Replacements in a nanobody directed at a molybdopterin synthase sulfur carrier subunit

The target was the molybdopterin synthase sulfur carrier subunit of Leeuwenhoekiella aequorea.

Target sequence: MTITLKYFGQLAEVFETSEETRDLENINVTDLIKEISSGYDLDHIPYQIAVNQRIIDCNEQVNLNDGDTLALLPPFAGG

Starting nanobody (VHH), numbered sequentially along the chain: QVQLVESGGGLVQAGGSLRLSCAASGYTDGIELMGWFRQAPGKEREGVAAMIIGDEEPLYADSVKGRFTISRDKGKNTVYLQMDSLKPEDTATYYCAADQGIGPYKYWDHWGQGTQVTVSS

Structure prediction before any mutation:
Amino acid sequence: MTITLKYFGQLAEVFETSEETRDLENINVTDLIKEISSGYDLDHIPYQIAVNQRIIDCNEQVNLNDGDTLALLPPFAGG
Amino acid sequence: QVQLVESGGGLVQAGGSLRLSCAASGYTDGIELMGWFRQAPGKEREGVAAMIIGDEEPLYADSVKGRFTISRDKGKNTVYLQMDSLKPEDTATYYCAADQGIGPYKYWDHWGQGTQVTVSS
């Protein structure tokens, strides 16, 4: 499946782009975040996650579907 | 360098509607997000709605989804918040904010003065 990733602020600098697509097998948000953060030091960069225009809680399990957009946003809503 | 000016706040009865406006002026090139936060007395400031600039995709907090609509006039650098089905718990000072992405640790780096919204029962 194809997922669009959008990066804002300091994350765009870390990943050297503001947007990318990835072809992935079945994955949830938590596992995708672990995969994209591998090899980067993101522990001290705060962010929130939105899937298709919905901000999700940090403890929420969300499965991704083909064509979904995952945005890594500056902190916006309480968690 | 960026100025955000809110308007449209006021007093309204529960179930009513208000439309907030936020006009951005100054050096607005490179703004990536514009949106609305609110803070009620004694509570933490919380995000309400935001717009991803360029893609024009809205984002909402769960507490307002389905009741509030964010929109943008691209030609005027103005963001609107249409607030419908207002509840007393929506009472707060509403702040417009923008993220221009300047500096490595300054998220939401521009803020308006705030506009009061009061919803009476």

None of these binders was made or assayed, and every structure and effect on binding is a prediction.

Round 1. Pro104Arg, in the binder's CDR3, left the modelled interaction essentially unchanged. Neither the starting nanobody nor the variant could be placed reliably on the target, so there were no contacts to compare. The starting sequence remained the current lead.

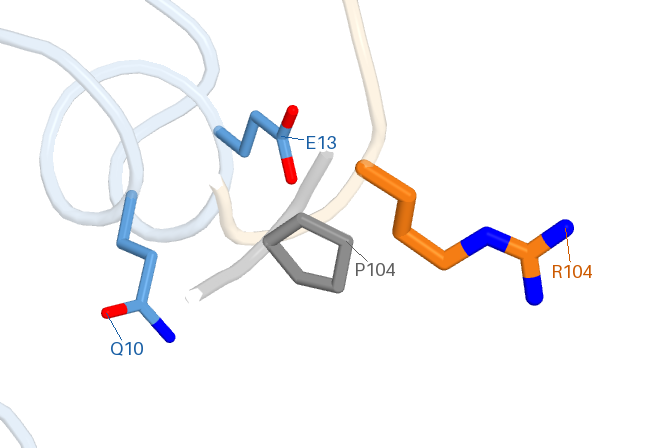
Pro104Arg with target Gln10 and Glu13, showing the old side chain in gray, the new one in orange and target residues in blue. Dashes in these pictures mark polar contacts in a single prediction; only those that persist from model to model count as bonds in the text.

Round 2. With Asp99Phe, also in CDR3, the modelled interaction became much stronger. A well-defined complex emerged, in which the new ring lay against target Phe8, Gly9 and Pro74. These loop residues offer a largely nonpolar surface, which probably suited an aromatic ring better than a carboxylate that is costly to strip of water. The variant became the current lead.

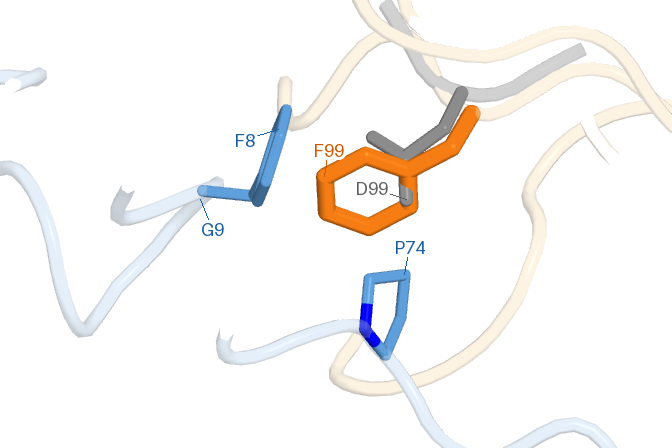
Asp99Phe with target Phe8, Gly9 and Pro74.

Round 3. Lys106Pro in CDR3 was expected to help, and it was carried forward. Lysine had rested against target Pro46; proline kept that contact and added target Pro75. Binder Tyr105 gained a hydrogen bond to the backbone of target Pro46, although binder Phe99 lost touch with target Phe8. The compact ring may have fitted between the target's prolines while stiffening the binder's loop.

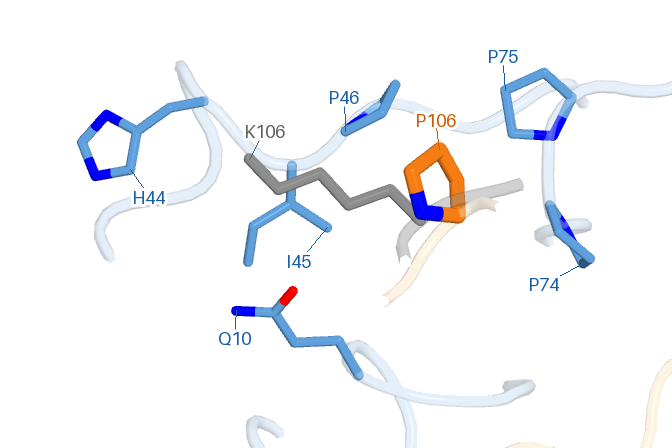
Lys106Pro with target residues including Pro46, Pro74 and Pro75.

Round 4. The CDR3 pair Phe99Glu/Trp108Leu was expected to hurt severely, and the current lead stood. The variant no longer settled into a dependable binding position. In the lead, Phe99 covered target Gly9 and Pro74, while Trp108 lay against target Pro74 and Phe76 and hydrogen-bonded to the backbone of Pro75. Glutamate brought charge to a nonpolar site, and leucine lacked both the broad indole ring and its donor, so either could have been responsible.

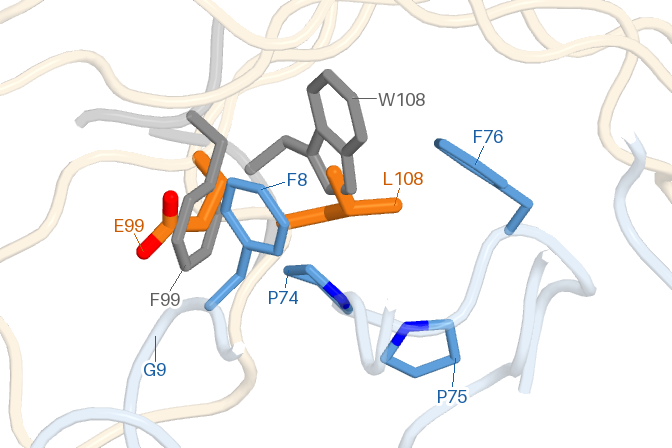
Phe99Glu/Trp108Leu with target Phe8, Gly9, Pro74, Pro75 and Phe76.

Round 5. Pro104Arg, now made on the current lead, produced no appreciable change in the modelled interaction. Neither proline nor arginine engaged the target consistently, which probably explained the indifference. Binder Phe99 regained its contact with target Phe8, but the replacement was not kept.

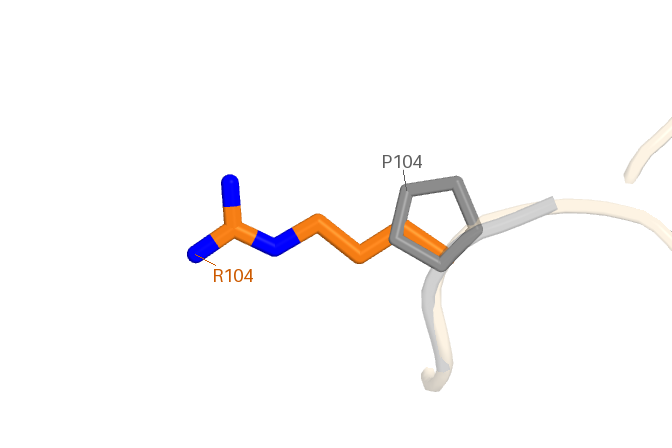
Pro104Arg, with no target residue near enough to be drawn.

Round 6. Gly54Arg/Tyr105Ile strengthened the modelled interaction, and both replacements entered the current lead. In CDR2, where glycine had made no lasting contact, arginine reached target Phe8 and hydrogen-bonded to the backbone of target Ser18. In CDR3, isoleucine gave up the tyrosine's contacts with target Gly9, Gln10, Ile45, Pro46 and Pro74, including the hydrogen bond to Pro46. Elsewhere, binder Glu57 formed a salt bridge with target Lys6, and binder Phe99 and Pro106 picked up target Phe8 and Ile45, respectively, though Pro106 left Pro75. Arginine was the more plausible contributor, but this round did not separate the two.

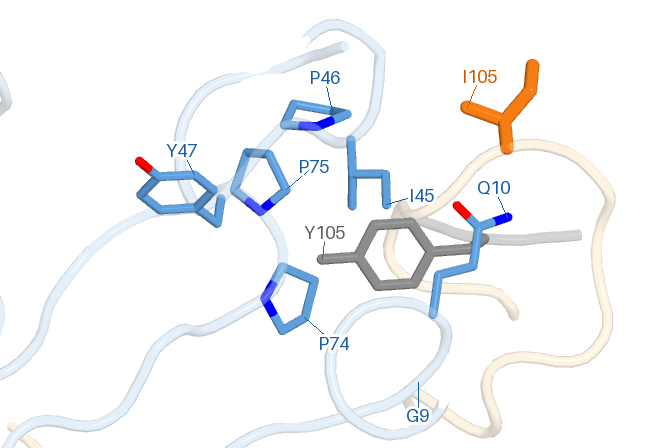
Tyr105Ile with target residues including Gly9, Gln10, Ile45, Pro46 and Pro74.

Round 7. After Phe99Asp the modelled interaction was far weaker, and phenylalanine was retained. The ring had spanned target Phe8, Gly9 and Pro74, whereas aspartate only grazed Pro74. Binder Glu32, Leu33 and Leu59 also lost contact with target Phe8, Leu73 and Ala50, respectively. This spreading loss suggested that the ring helped seat the whole interface.

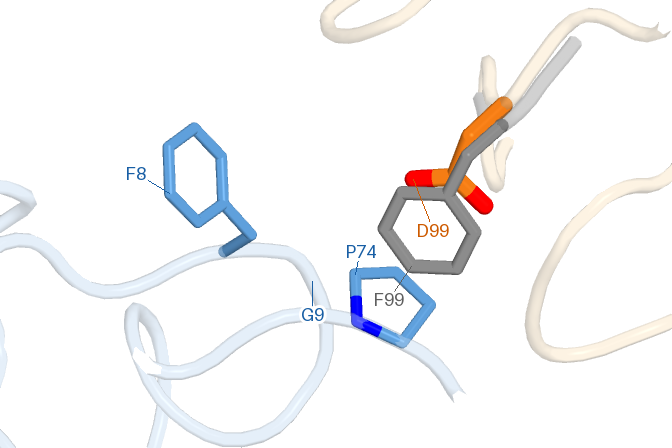
Phe99Asp with target Phe8, Gly9 and Pro74.

Round 8. Arg54Asn in the binder was expected to hurt and was set aside. Asparagine preserved neither the packing against target Phe8 nor the hydrogen bond to the backbone of target Ser18. It too can donate hydrogen bonds, but was presumably too short to reach. This single replacement showed that the arginine mattered in its own right.

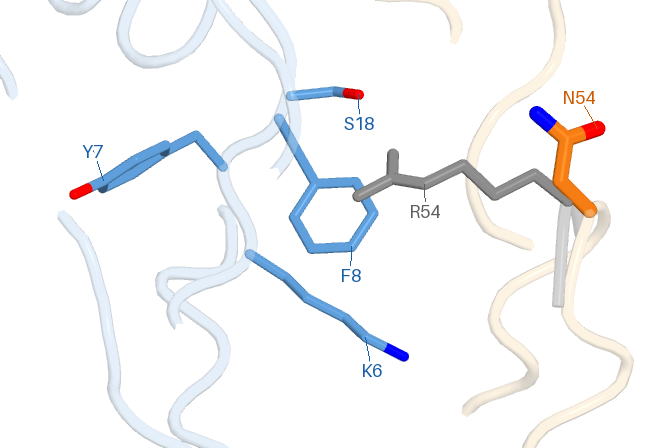
Binder Arg54Asn with target Lys6, Tyr7, Phe8 and Ser18.

Round 9. The modelled interaction weakened with Pro58Lys/Leu59Ile in CDR2, leaving the current lead in place. Proline had sat against target Gln53, which lysine scarcely reached, while isoleucine kept all of leucine's partners: target Ala50, Gln53, Ile55 and Leu73. Binder Arg54 traded its packing on target Phe8 for a salt bridge with target Glu19. Removing the proline may have loosened the loop, though a poorer fit of the isoleucine could not be excluded.

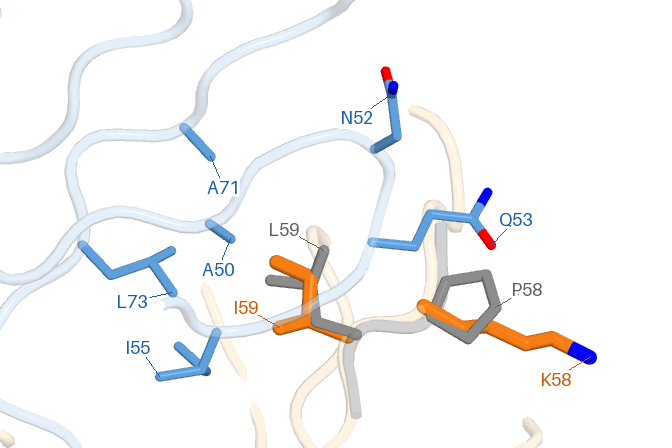
Pro58Lys/Leu59Ile with target residues including Ala50, Gln53, Ile55 and Leu73.

Round 10. Pro58Asn/Phe99Trp made the modelled interaction much weaker and was discarded. Asparagine largely lost the contact with target Gln53, but tryptophan still met target Phe8, Gly9 and Pro74. Binder Glu32 lost its hydrogen bond to the backbone of target Gly9, and binder Ala50 and Pro106 parted from target Phe76 and Ile45, respectively. The larger ring may have displaced its neighbours, but its effect could not be separated from the loss of proline.

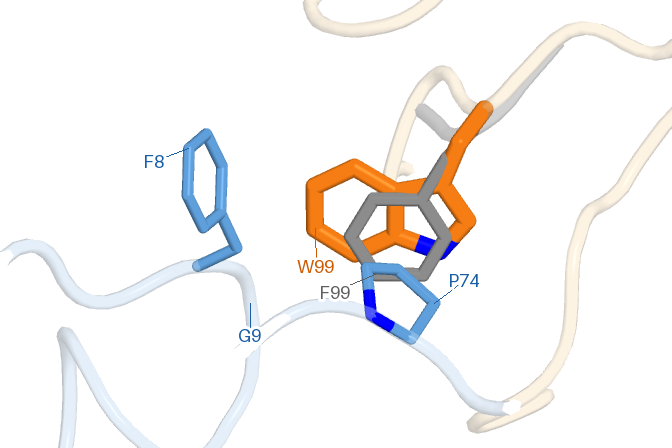
Phe99Trp with target Phe8, Gly9 and Pro74.

Round 11. Glu32Leu/Pro58Leu was expected to hurt, so neither replacement was adopted. At position 32, in CDR1, leucine still touched target Phe8 but could not reproduce glutamate's hydrogen bond to the backbone of target Gly9. Leucine at 58 only brushed target Gln53. Binder Arg54 also let go of target Phe8 and Ser18, and binder Ala50 of target Phe76. Added nonpolar surface apparently did not make up for these losses.

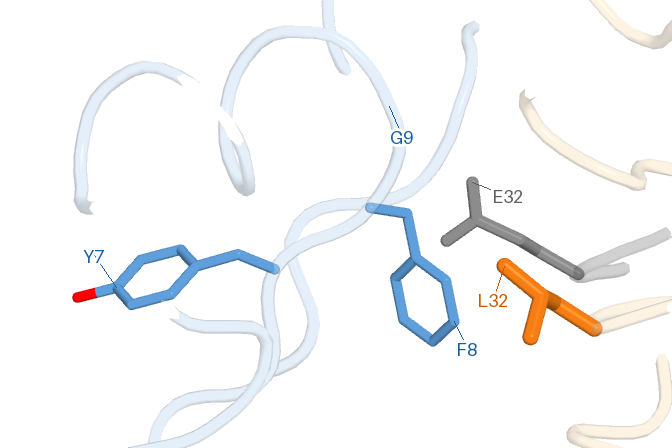
Glu32Leu with target Tyr7, Phe8 and Gly9.

Round 12. The modelled interaction grew stronger with Glu57Thr/Pro104Arg, and this variant became the current lead. Threonine, in CDR2, surrendered the salt bridge with target Lys6 and made only glancing contacts with Lys6, Asn52 and Gln53. Arginine, replacing a proline that had hardly touched target Gln10, lay against that residue and formed a salt bridge with Glu13 in the same helix. This charge pair offered a likely explanation. However, Pro104Arg alone had been neutral in earlier backgrounds, so any benefit may have depended on threonine or on the intervening replacements.

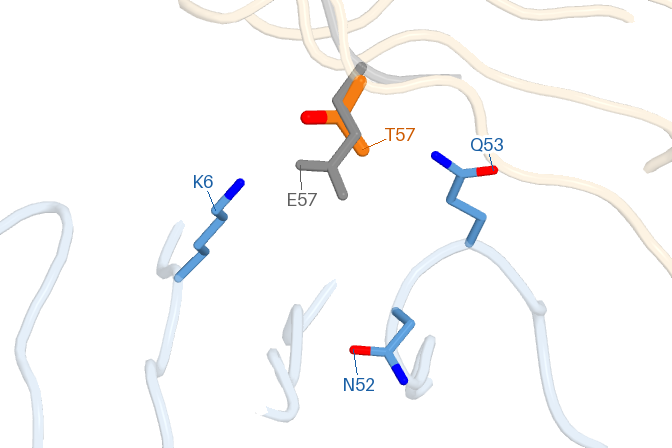
Glu57Thr with target Lys6, Asn52 and Gln53.

Round 13. Ala50Trp/Arg54Val, both in the binder's CDR2, weakened the modelled interaction and went no further. Alanine had touched target Phe76, whereas tryptophan met target Gln48, Ile55 and Leu73. Valine lost arginine's packing on target Phe8 and its hydrogen bonds to the backbone of target Tyr7 and Ser18. Binder Trp108 lost its hold on target Pro75 and Phe76, and binder Arg45 and Trp111 met Phe76 instead. The added bulk may have rearranged this region, although losing arginine could have been enough to explain the decline.

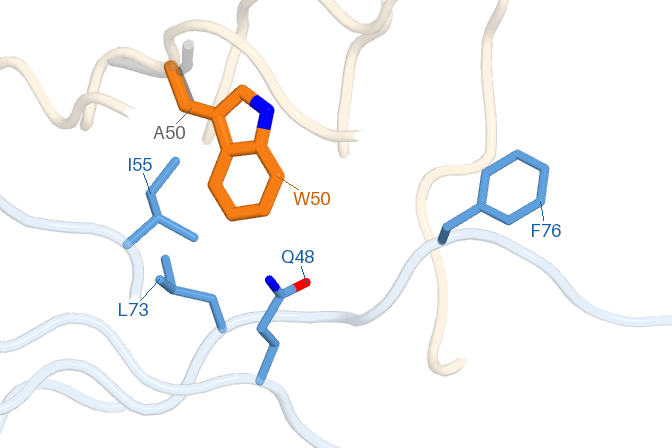
Binder Ala50Trp with target Gln48, Ile55, Leu73 and Phe76.

Round 14. Phe99Asp, applied to the current lead, was expected to hurt greatly, and phenylalanine stayed. Aspartate again abandoned target Phe8 and Gly9 and only skimmed Pro74, while binder Pro106 lost target Pro46. Binder Tyr107 gained contacts with target Gln10 and Pro74, and binder Arg54 paired with target Glu19, but these evidently could not substitute for the ring.

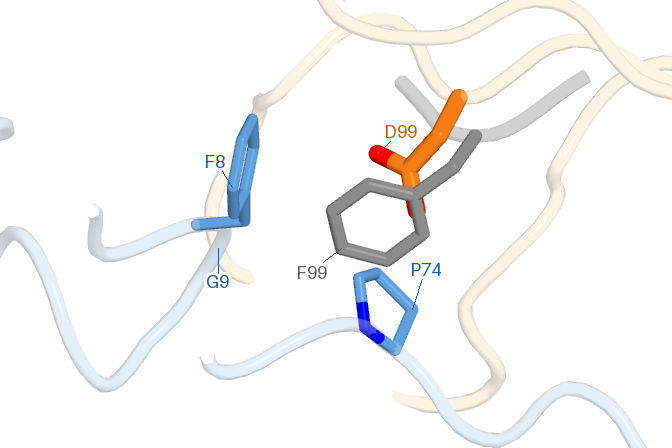
Phe99Asp with target Phe8, Gly9 and Pro74.

Round 15. A weaker modelled interaction followed Arg54Ser in the binder, and the current lead was unchanged. Serine held none of arginine's contacts with target Tyr7, Phe8 and Ser18. A like-charge approach between binder Asp55 and target Glu19 disappeared, but any relief was insufficient. As with asparagine, a short polar side chain seemed unable to span the gap.

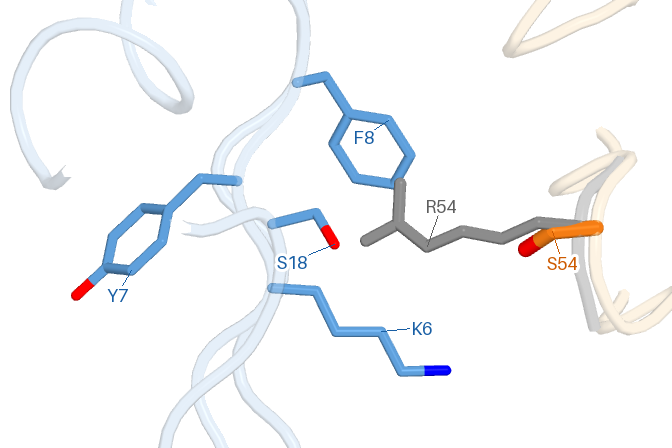
Binder Arg54Ser with target Lys6, Tyr7, Phe8 and Ser18.

Round 16. With Arg54Gln/Leu59Glu in the binder, the modelled interaction became far weaker, and both were rejected. Glutamine, though longer than asparagine, also lost the contacts with target Tyr7, Phe8 and Ser18. Glutamate at 59 lost target Gln53 and remained against target Ala50, Ile55 and Leu73. Placing a charge on that nonpolar patch probably compounded the loss of arginine, although Leu59Glu was not tried alone.

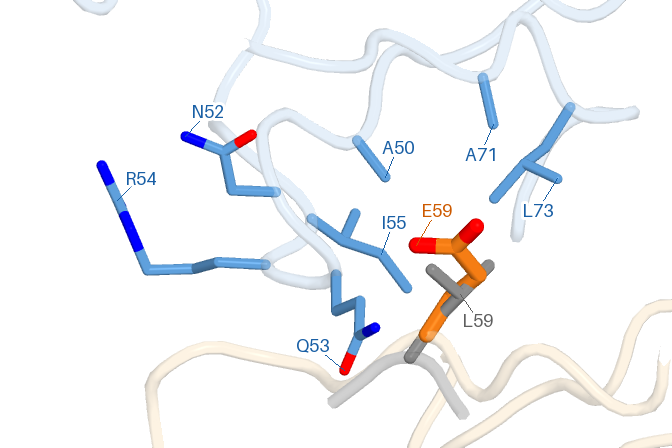
Leu59Glu with target residues including Ala50, Gln53, Ile55 and Leu73.

The best design was the lead from round 12, carrying Gly54Arg/Glu57Thr/Asp99Phe/Pro104Arg/Tyr105Ile/Lys106Pro. Its modelled interaction was far stronger than that of the starting nanobody, and its interface was predicted with confidence.

Final sequence: QVQLVESGGGLVQAGGSLRLSCAASGYTDGIELMGWFRQAPGKEREGVAAMIIRDETPLYADSVKGRFTISRDKGKNTVYLQMDSLKPEDTATYYCAAFQGIGRIPYWDHWGQGTQVTVSS

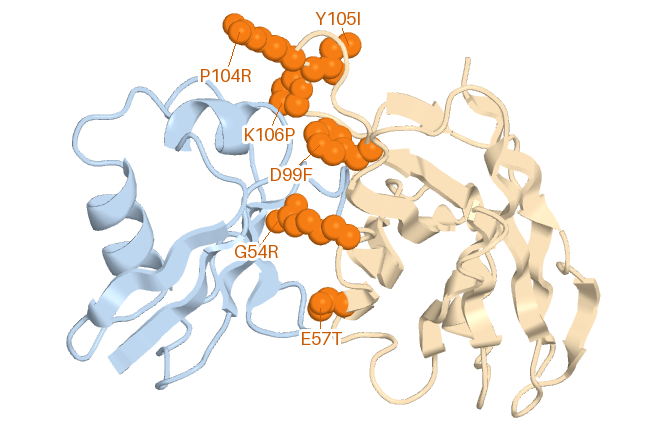
The final complex, with the target pale blue, the binder pale orange and the side chains that differ from the start as orange spheres.

The predictions favored, above all, phenylalanine at binder position 99, covering target Phe8, Gly9 and Pro74. They also favored arginine at binder position 54, long enough to lie on target Phe8 and reach the backbone of Tyr7 and Ser18, and proline at 106 against target Pro46.

Support for other positions came from combined replacements and was less certain. It pointed to binder Trp108 on target Pro74, Pro75 and Phe76, binder Leu59 on target Ala50, Ile55 and Leu73, and binder Pro58 beside target Gln53. It also suggested a hydrogen-bond acceptor at binder position 32 for the backbone of target Gly9, and arginine at 104, accompanied by threonine at 57, to pair with target Glu13.

The predictions argued most clearly against an acidic side chain at binder position 99 and shorter side chains at 54. More tentatively, they disfavored charge at 59, removal of the proline at 58, and the bulk of tryptophan at binder positions 50 and 99.